Editing a nanobody against thiamine-phosphate synthase

The target is thiamine-phosphate synthase from Staphylococcaceae: MNKNILRLYLIAASSSFENPLKDLETAFKSGVTCFQLREKGDNIKSGQELLDFALEVKALCKKYAVTFIVNDNAELAESVEADGIHIGQDDVKPELLPEYFSDKIIGLSVGNLNELKKSSLDRVSYLGIGPVYSTLSKADAGEAIGTEGLKEVVQQTALPTAAIGGITEKNYKDCLESGADGICVISAITGSDNIEQTVTALLQ

The binder starts as this nanobody: QVQLQESGGGLVQPGGSLRLSCAASGSSVSNYIIGWYRQPPGKQREWVATIGINGNTSYADSVKGRFAISRDNAKNTVYLQMNDLKPEDTAVYYCNAFLGGSESWGQGTQVTVSS

Predicted complex (target, then binder):
């Protein structure tokens, strides 16, 4: 997998933006390199509405050469022909994913060195490592590991790595200096008053 | 501010090949998302291909497998290699560079595919 895909990795749900397709397009035009649709939380879409939304997101990702990842939902990912899937420690194991994913990007969440050591990585394309800083963006986030915890995990893997959890315009460089190949953000962009400026700043 | 100049268009028979160039000046092509667009006769401009700042490429379905976008940072140039050309590929081809609020277009180059 080309690790430059992870340079600026946005995660969002359909409910994360006031005008989700317009706001995602602004983010993609500004330089987001990877997008994960994570349809969790309040006011989420399901069924046909989710499928239709994901197809529109796929079309935007394609237009701007943004890698499109679906969180957890293997059926949705296959239905919209996503570029890959992202799974956590409590989700289906990579080796049990449908045949569609045999040549697709598979991302795995890792919260610390112990989780790295316990994980089966044979089919894993990249690691999302965190939370680096304290965050409210994911209700199921573990304890923050800091840049030292990030560095420990990065040094013990040859896989591409994206840092996640509490990353902002003020702290993202510390994640990159710790050896992560990219940064993953949620609220820094979804809560931004000026998406274009925020994305531009995160790419500095 | 980046300035763009396309070249390489011309008349070609069906099944032929052309390589379009998009030469940039004023800034490095590696700082921008670069796209190729085309405007067929009497139709609206349509997206063809993109190369992202990370080097990822993407293509419209109508050209996938026949066209290839690439970037040469040393020459500050983006290319569109067009193979197996068809009459429906006839259009003015434009390159576009953007990142955030900064957007630039080239002047266009005519591609005509005719027997």
């Amino acid at each position: 997998m080309n690790k430059n895909i992870l340079r600026l990795y946005l995660i969002a749900a359909s409910s994360s933006f006031e005008n989700p397709l317009k706001d995602l397009e602004t983010a993609f035009k500004s330089g987001v390199t990877c997008f994960q649709l994570r349809e969790k939380g309040d006011n989420i879409k399901s069924g046909q509405e989710l499928l239709d939304f994901a197809l529109e997101v796929k079309a935007l990702c394609k237009k701007y050469a943004v890698t499109f990842i679906v969180n957890d939902n293997a059926e949705l990912a296959e239905s919209v022909e996503a570029d890959g899937i992202h799974i956590g420690q409590d989700d289906v194991k990579p080796e049990l994913l449908p045949e569609y994913f045999s040549d697709k990007i598979i991302g795995l969440s890792v919260g610390n060195l112990n989780e790295l050591k316990k994980s089966s990585l044979d089919r894993v394309s990249y690691l999302g490592i965190g939370p680096v800083y304290s965050t409210l963006s994911k209700a199921d986030a573990g304890e923050a590991i800091g840049t030292e915890g990030l560095k420990e995990v990065v040094q013990q893997t040859a896989l591409p790595t994206a840092a996640i959890g509490g990353i902002t315009e003020k702290n993202y460089k510390d994640c990159l200096e710790s050896g992560a190949d990219g940064i993953c953000v949620i609220s820094a962009i979804t809560g931004s008053d000026n998406i274009e400026q925020t994305v531009t700043a995160l790419l500095q | 501010q980046v300035q763009l100049q396309e070249s390489g268009g011309g008349l070609v028979q069906p099944g032929g090949s052309l390589r379009l160039s998009c030469a940039a000046s004023g800034s490095s092509v590696s700082n921008y998302i670069i796209g190729w667009y085309r405007q067929p006769p009497g139709k609206q401009r349509e997206w063809v291909a993109t190369i992202g700042i990370n080097g990822n490429t993407s293509y419209a379905d109508s050209v996938k497998g026949r066209f290839a976008i690439s970037r040469d940072n040393a020459k500050n140039t983006v290319y569109l290699q067009m193979n197996d050309l068809k009459p429906e590929d006839t259009a003015v081809y434009y390159c576009n560079a953007f990142l955030g609020g900064s957007e630039s277009w080239g002047q266009g180059t005519q591609v005509t595919v005719s027997s």

The site includes the target's helical residues Lys29, Ser30, Lys62, Lys63, Tyr64 and Glu196, with Ala65 in a loop and Thr67 in a strand. Numbering runs sequentially along each chain, without an antibody scheme. Structures and outcomes are computed rather than measured, each effect reflecting how a model rates the interface. Every edit is made to the working design, the best nanobody so far, and compared with it.

Consider leucine in place of Gly100, in CDR3. Does it raise, lower or preserve predicted binding? It roughly preserves it. Glycine makes a backbone-to-backbone hydrogen bond with the target's Lys29, whereas leucine rests against the target's Thr200. The binder's Asn54 also gains a bond to the backbone of target Asn4. Gains and losses seem to cancel, and the working design keeps glycine.

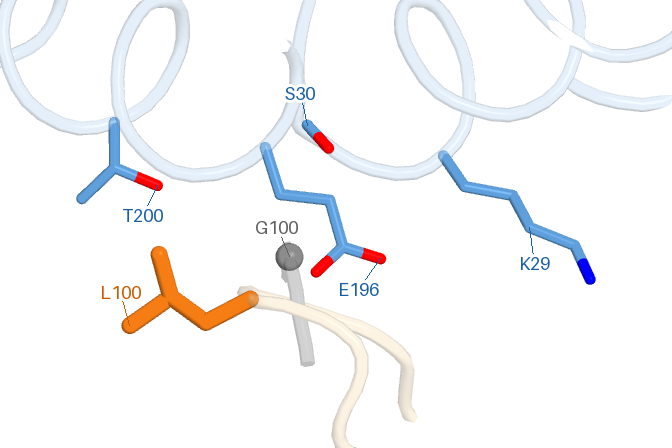
Leucine in place of Gly100 near Lys29 and Thr200, with the old side chain gray, the new one orange and target residues blue. Only one of the repeated predictions is pictured each time, with dashes for its possible hydrogen bonds; a bond that most other predictions lack is treated as absent in the text.

Do tryptophan in place of Thr50 and lysine in place of Thr57, both in CDR2, sacrifice predicted binding strength? Yes, a great deal. Thr50 hydrogen-bonds to the backbone of the target's Lys63 and lies against its Tyr64 and Ala65, while Thr57 only grazes Ala65. The edited nanobody cannot be placed reliably on the target. A bulky ring in threonine's close quarters is a plausible cause, but the edits are not tested separately. Both are dropped.

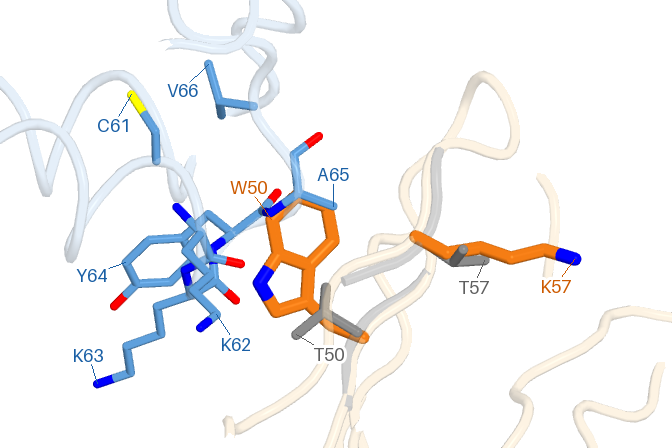
Tryptophan in place of Thr50 and lysine in place of Thr57, laid onto the earlier pose beside target residues Cys61 to Val66.

With aspartate in place of Asn56, in CDR2, would you expect a stronger or weaker binder? Weaker, the model predicts. Asparagine hydrogen-bonds to the target's Thr67, but aspartate merely brushes that residue, Asn2, Ile5 and Ala65. The binder's Asn54 also loses contact with target Thr33. Aspartate has a similar shape, so the likely trouble is its charge or the missing amide donor. Asparagine stays.

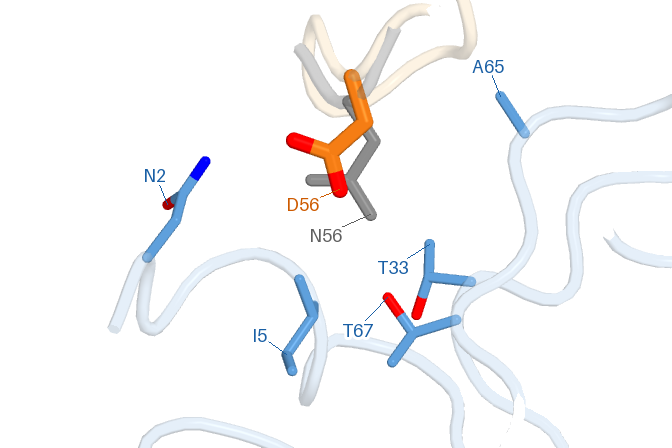
Aspartate in place of Asn56, with the target's Asn2, Ile5, Ala65 and Thr67.

Is predicted binding impaired by glycine in place of Asn54, in CDR2? No, it is about the same. Asparagine sits against the target's Asn4 and Thr33; glycine instead uses its backbone to hydrogen-bond with target Asn2. The bond between binder Gly100 and target Lys29 disappears too. The side chain at 54 looks dispensable here, but removing it brings no advantage, and the working design is unchanged.

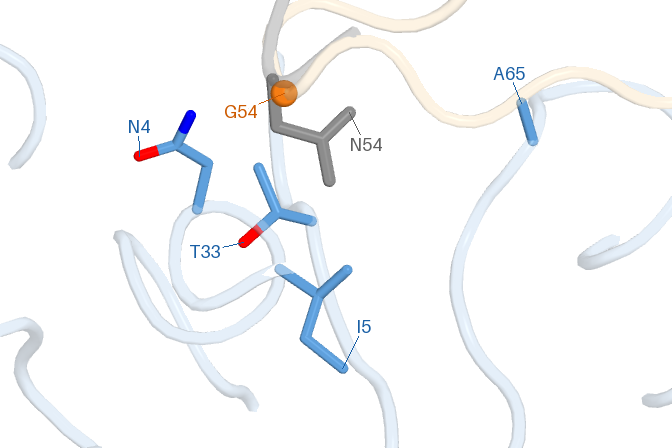
Glycine in place of Asn54, near the target's Asn4, Ile5 and Thr33.

Consider alanine in place of Gly52, also in CDR2. Does predicted binding rise, fall or hold? It rises. Glycine skims the target's Ala65, and alanine adds only a light touch on Tyr64. More happens around it: the binder's framework Tyr37 meets target Lys63, Asn54 bonds to the backbone of target Asn4, and Asn56 trades its bond with target Thr67 for one with the Ala65 backbone. The methyl group may steady the loop and adjust how it sits. Ala52 joins the working design.

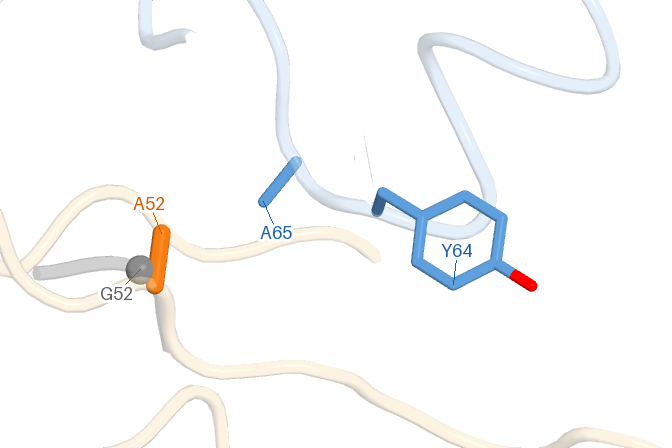
Alanine in place of Gly52, beside the target's Tyr64 and Ala65.

Does proline in place of the neighboring Ile53 cost predicted binding strength? Yes, and heavily. In this working design isoleucine just reaches the target's Arg7, and proline has no lasting target contact, though the binder's Asn56 now leans on target Ala65. So faint a lost contact hardly explains the result. Proline restricts the backbone and lacks an amide hydrogen, which may distort CDR2. Isoleucine is retained.

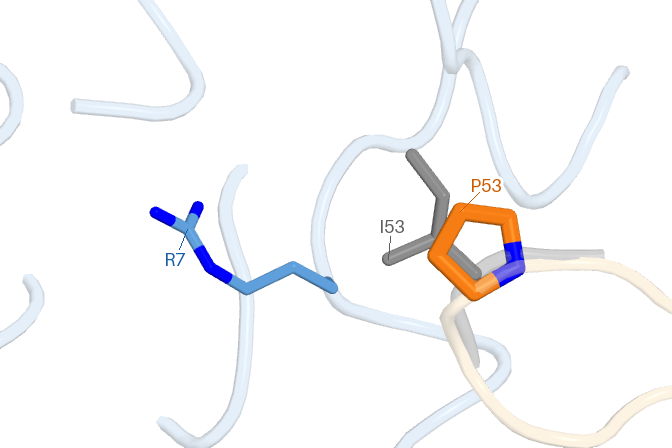
Proline in place of Ile53, with the target's Arg7.

If valine were put in place of Ser58, in CDR2, would the binder be stronger or weaker? Much weaker, by prediction. Serine hydrogen-bonds to the backbone of the target's Lys62 and fits against Lys62 and Ala65. With valine, the model finds no dependable binding arrangement. Valine has no hydroxyl and branches close to the backbone, so it probably both forfeits the bond and crowds the spot. Serine stays.

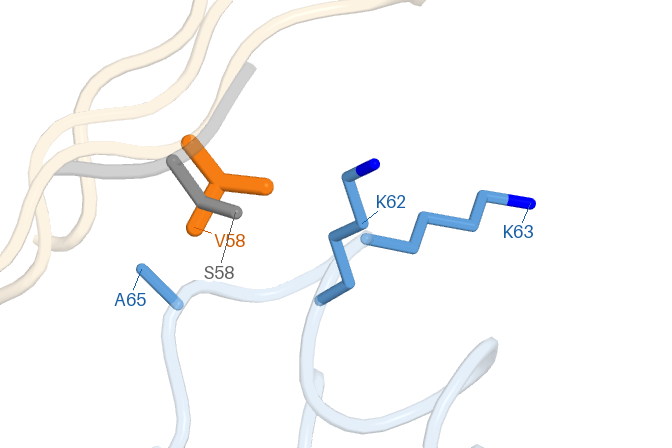
Valine in place of Ser58, with the target's Lys62, Lys63 and Ala65.

Is predicted binding impaired by valine in place of Ile53 together with leucine in place of Gly100? Yes, severely. Valine loses isoleucine's slight contact with the target's Arg7, and the binder's Asn54 no longer rests on target Asn4. Leucine again exchanges the backbone bond with target Lys29 for contact with Thr200. Leucine alone was neutral, which casts suspicion on valine, but that was before Ala52 arrived, so the combination could be responsible. Neither edit is kept.

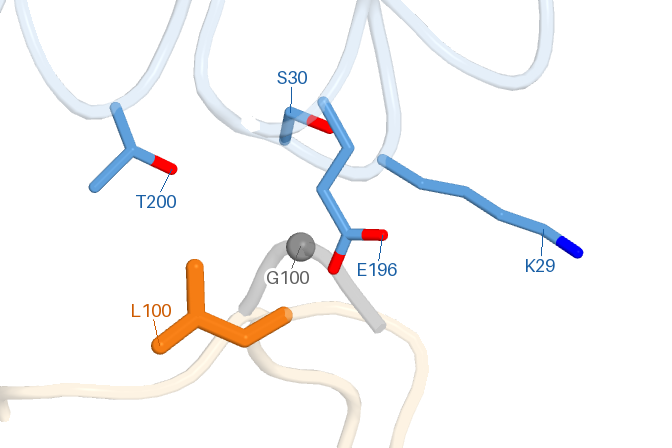
Leucine in place of Gly100, near the target's Lys29, Ser30, Glu196 and Thr200.

Consider aspartate in place of Leu99, in CDR3. Does it raise, lower or preserve predicted binding? It lowers it sharply. Leucine lightly touches the target's Lys29 and Ser30, and with aspartate the complex becomes uncertain. A nearby lysine evidently does not guarantee that an acid will help. Leucine may support the loop's shape, or the charge may be costly to bury; its sparse contacts cannot settle the matter. Leu99 remains.

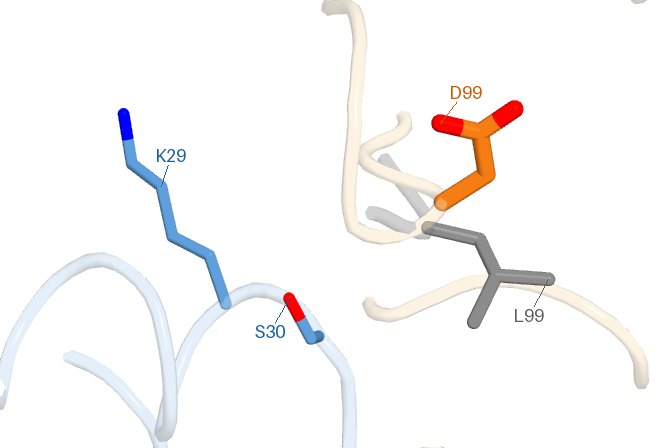
Aspartate in place of Leu99, beside the target's Lys29 and Ser30.

Does phenylalanine in place of Tyr32, in CDR1, sacrifice predicted strength? No, strength improves. Neither ring keeps a contact with the target, so the effect of removing the hydroxyl is presumably indirect. In CDR3, the binder's Phe98 exchanges contact with target Tyr64 for contact with Glu196, and the binder's Glu103 forms a salt bridge with target Lys29. A small rearrangement of neighboring loops could account for this. Phe32 is carried forward.

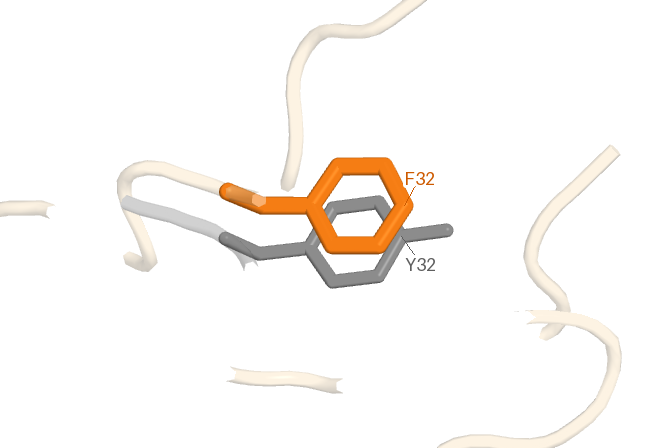
Phenylalanine in place of Tyr32, with no target residue close enough to be drawn.

With arginine in place of Ser58 and glutamate in place of Leu99, would you call the predicted binder stronger or weaker? Far weaker. Serine had its bond to the target's Lys62 backbone, and leucine was grazing target Glu196; now no trustworthy complex emerges. Arginine brings bulk and positive charge toward the target's lysines, while glutamate brings acid near acid. Either could do the damage, and both are discarded.

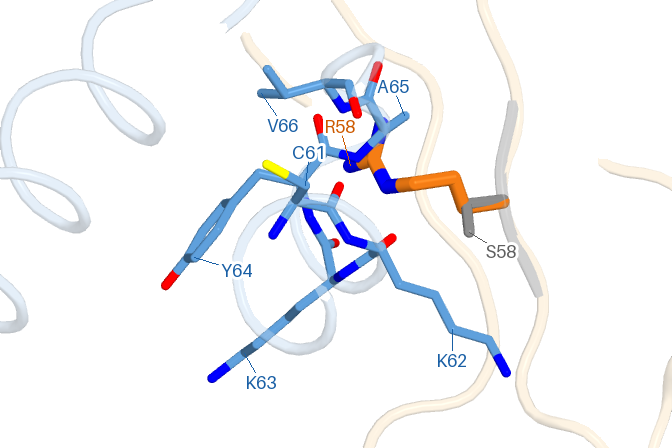
Arginine in place of Ser58, laid onto the earlier pose beside target residues Cys61 to Val66.

Is predicted binding impaired by tryptophan in place of Ser58? Yes, greatly. Serine's bond to the target's Lys62 and its fit against Ala65 give way to a complex the model cannot settle on. Serine lies close enough to reach the target's backbone, which probably leaves no room for a double ring. The working design stands.

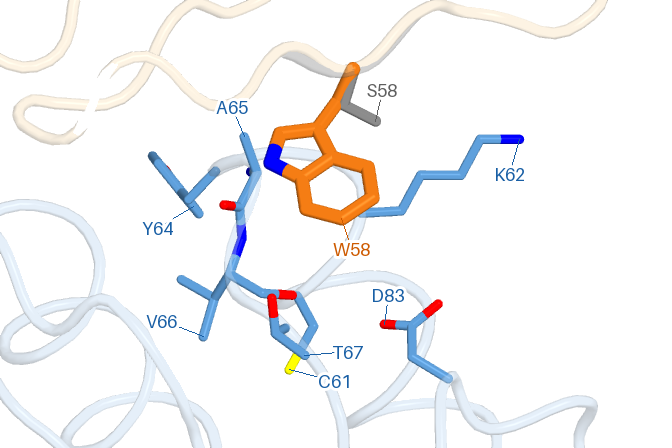
Tryptophan in place of Ser58, laid onto the earlier pose near the target's Lys62, Ala65, Thr67 and Asp83.

Consider tyrosine in place of Ser58 with glutamine in place of Phe98. What happens to predicted binding? It falls a long way. Tyrosine touches the target's Lys62 and Ala65 but lacks serine's hydrogen bond, and glutamine gives up phenylalanine's contacts with target Lys29 and Glu196. The nanobody shifts: its Ile33 moves from Lys29 to Ala65, its Tyr37 leaves Lys63, and its Thr50 leaves Tyr64. Accommodating the ring may force this movement, though glutamine could share the blame. Neither is adopted.

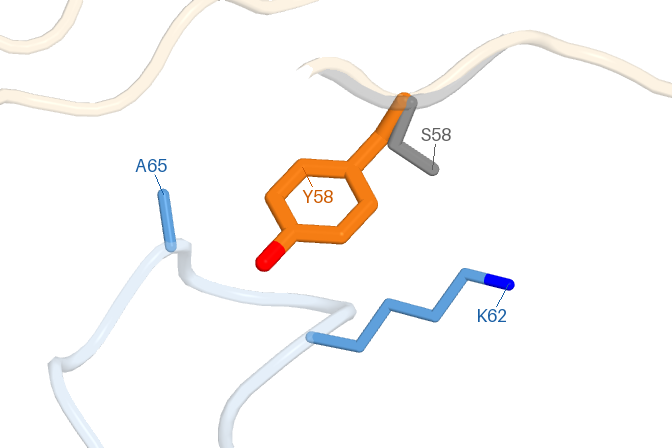
Tyrosine in place of Ser58 near the target's Lys62 and Ala65, with the old binder laid onto the new pose.

Does methionine in place of Ser58 sacrifice predicted strength? Yes, by a wide margin. Serine's hold on the target's Lys62 and Ala65 is replaced by no well-defined placement. Methionine is flexible and unbranched, so valine's branching and the rigidity of rings are unlikely to be the whole problem. Every replacement tried is larger than serine and fails to reproduce its bond. Ser58 is kept.

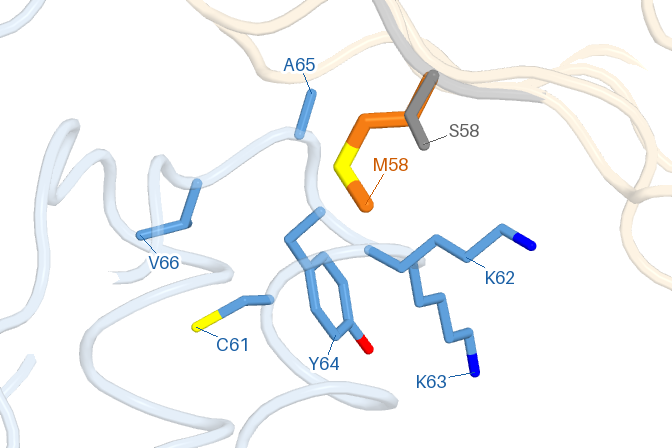
Methionine in place of Ser58, laid onto the earlier pose beside target residues Cys61 to Val66.

Given leucine in place of Ile53 and tyrosine in place of Gly100, would you expect a stronger or weaker binder? The prediction is much weaker. Leucine keeps light contacts with the target's Arg7, Gly31 and Leu203 but loses Ser30. Glycine's backbone bond, by now to target Glu196, is exchanged for a ring lying on Thr200 and Leu203. The binder's Phe98 also moves from target Glu196 back to Tyr64. Loosening the hold on Glu196 may matter, but neither edit is isolated, and both are left behind.

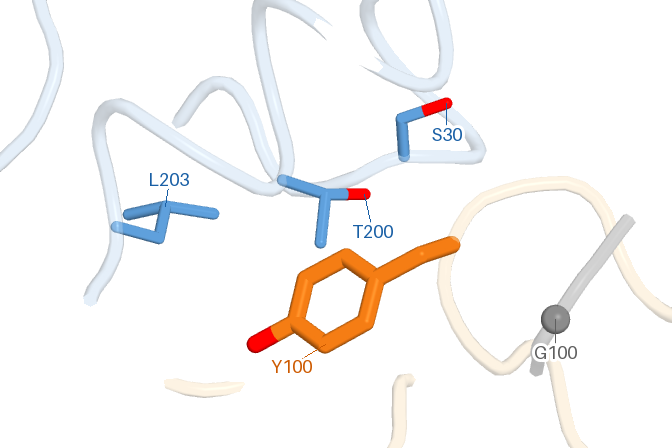
Tyrosine in place of Gly100 near the target's Ser30, Thr200 and Leu203, with the old binder laid onto the new pose.

Is predicted binding impaired by serine in place of Asn56? Yes, it is. Asparagine bonds to the backbone of the target's Ala65, whereas serine, probably too short, only skims Ala65 and Ile5. The binder's Tyr37 loses target Lys63, Phe98 loses Glu196, and Glu103 loses its salt bridge to Lys29. New contacts from the binder's Ser58, Phe98 and Leu99 to Lys62, Tyr64 and Ser30, respectively, apparently do not compensate. Asn56 stays.

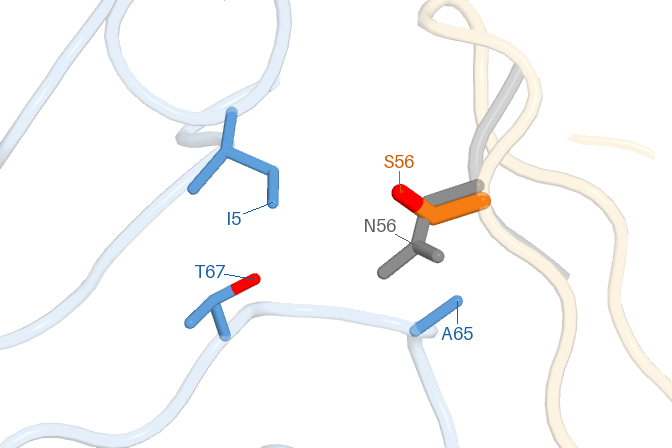
Serine in place of Asn56, with the target's Ile5, Ala65 and Thr67.

Consider valine in place of Phe98 and serine in place of Gly101, both in CDR3. Do they raise, lower or preserve predicted binding? They raise it. Valine keeps phenylalanine's contact with the target's Lys29 but leaves Glu196. Serine keeps glycine's backbone bond to Glu196 and adds one through its hydroxyl, a good partner for a carboxylate. The binder's Ile33, Thr50 and Ser58 settle against target Tyr64, Lys63 and Lys62, respectively, although the Glu103 salt bridge goes. The smaller valine may permit closer seating, but the credit belongs to the pair, and both enter the working design.

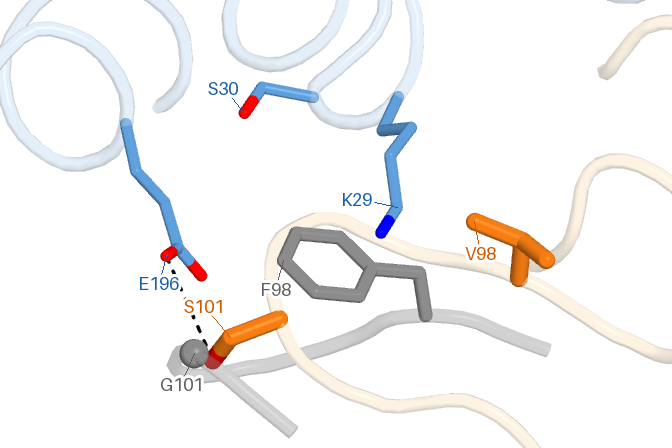
Valine in place of Phe98 and serine in place of Gly101, with the target's Lys29, Ser30 and Glu196.

Does leucine in place of Thr50 sacrifice predicted strength? Yes, a large amount. Leucine still lies against the target's Tyr64 and Ala65, but threonine's contact with Lys63 and hydrogen bond to its backbone are gone. The binder's Ile33 also parts from target Tyr64, and Ser58 no longer nestles against Lys62. As with the earlier tryptophan, a larger side chain without the hydroxyl seems ill suited here. Threonine is retained.

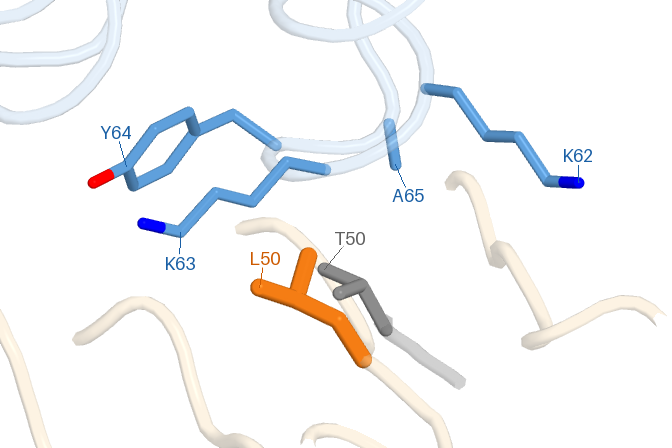
Leucine in place of Thr50, beside the target's Lys62, Lys63, Tyr64 and Ala65.

The best design overall carries Phe32, Ala52, Val98 and Ser101. Its interface is modelled with confidence, and it is predicted to bind far better than the starting nanobody.

Its sequence is: QVQLQESGGGLVQPGGSLRLSCAASGSSVSNFIIGWYRQPPGKQREWVATIAINGNTSYADSVKGRFAISRDNAKNTVYLQMNDLKPEDTAVYYCNAVLGSSESWGQGTQVTVSS

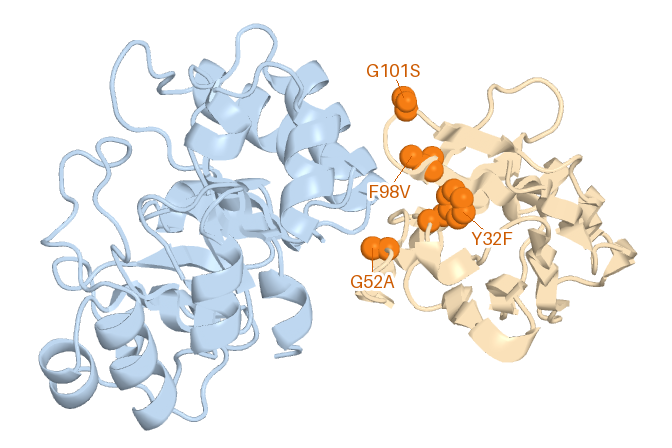
The whole final complex, with the target pale blue, the binder pale orange and side chains that differ from the start as orange spheres.

The predictions favor a binder that meets the target's backbone from Lys62 to Ala65 with compact polar side chains: Ser58 for Lys62, Thr50 for Lys63 and Asn56 for Ala65, the last also bonding to Thr67. Around these, the binder's Tyr37 and Trp47 lie against target Lys63, Trp47 also meets Lys62, and Asp61 pairs with that lysine's charge, though these framework positions go unedited. Binder Asn54 reaches target Asn4 but appears more forgiving.

On the other side of the site, the predictions favor nonpolar Ile33 and Val98 against the target's Lys29, a Gly100 backbone free to bond with it, and a small hydroxyl at 101 for target Glu196, with 98 and 101 supported only as a pair. Alanine at 52 and phenylalanine at 32 appear to help indirectly. The choices to avoid, by these predictions, are larger side chains at 50 or 58, aspartate or serine at 56, an acid at 99 and proline at 53, where even conservative replacements fare badly when paired with added bulk at 100.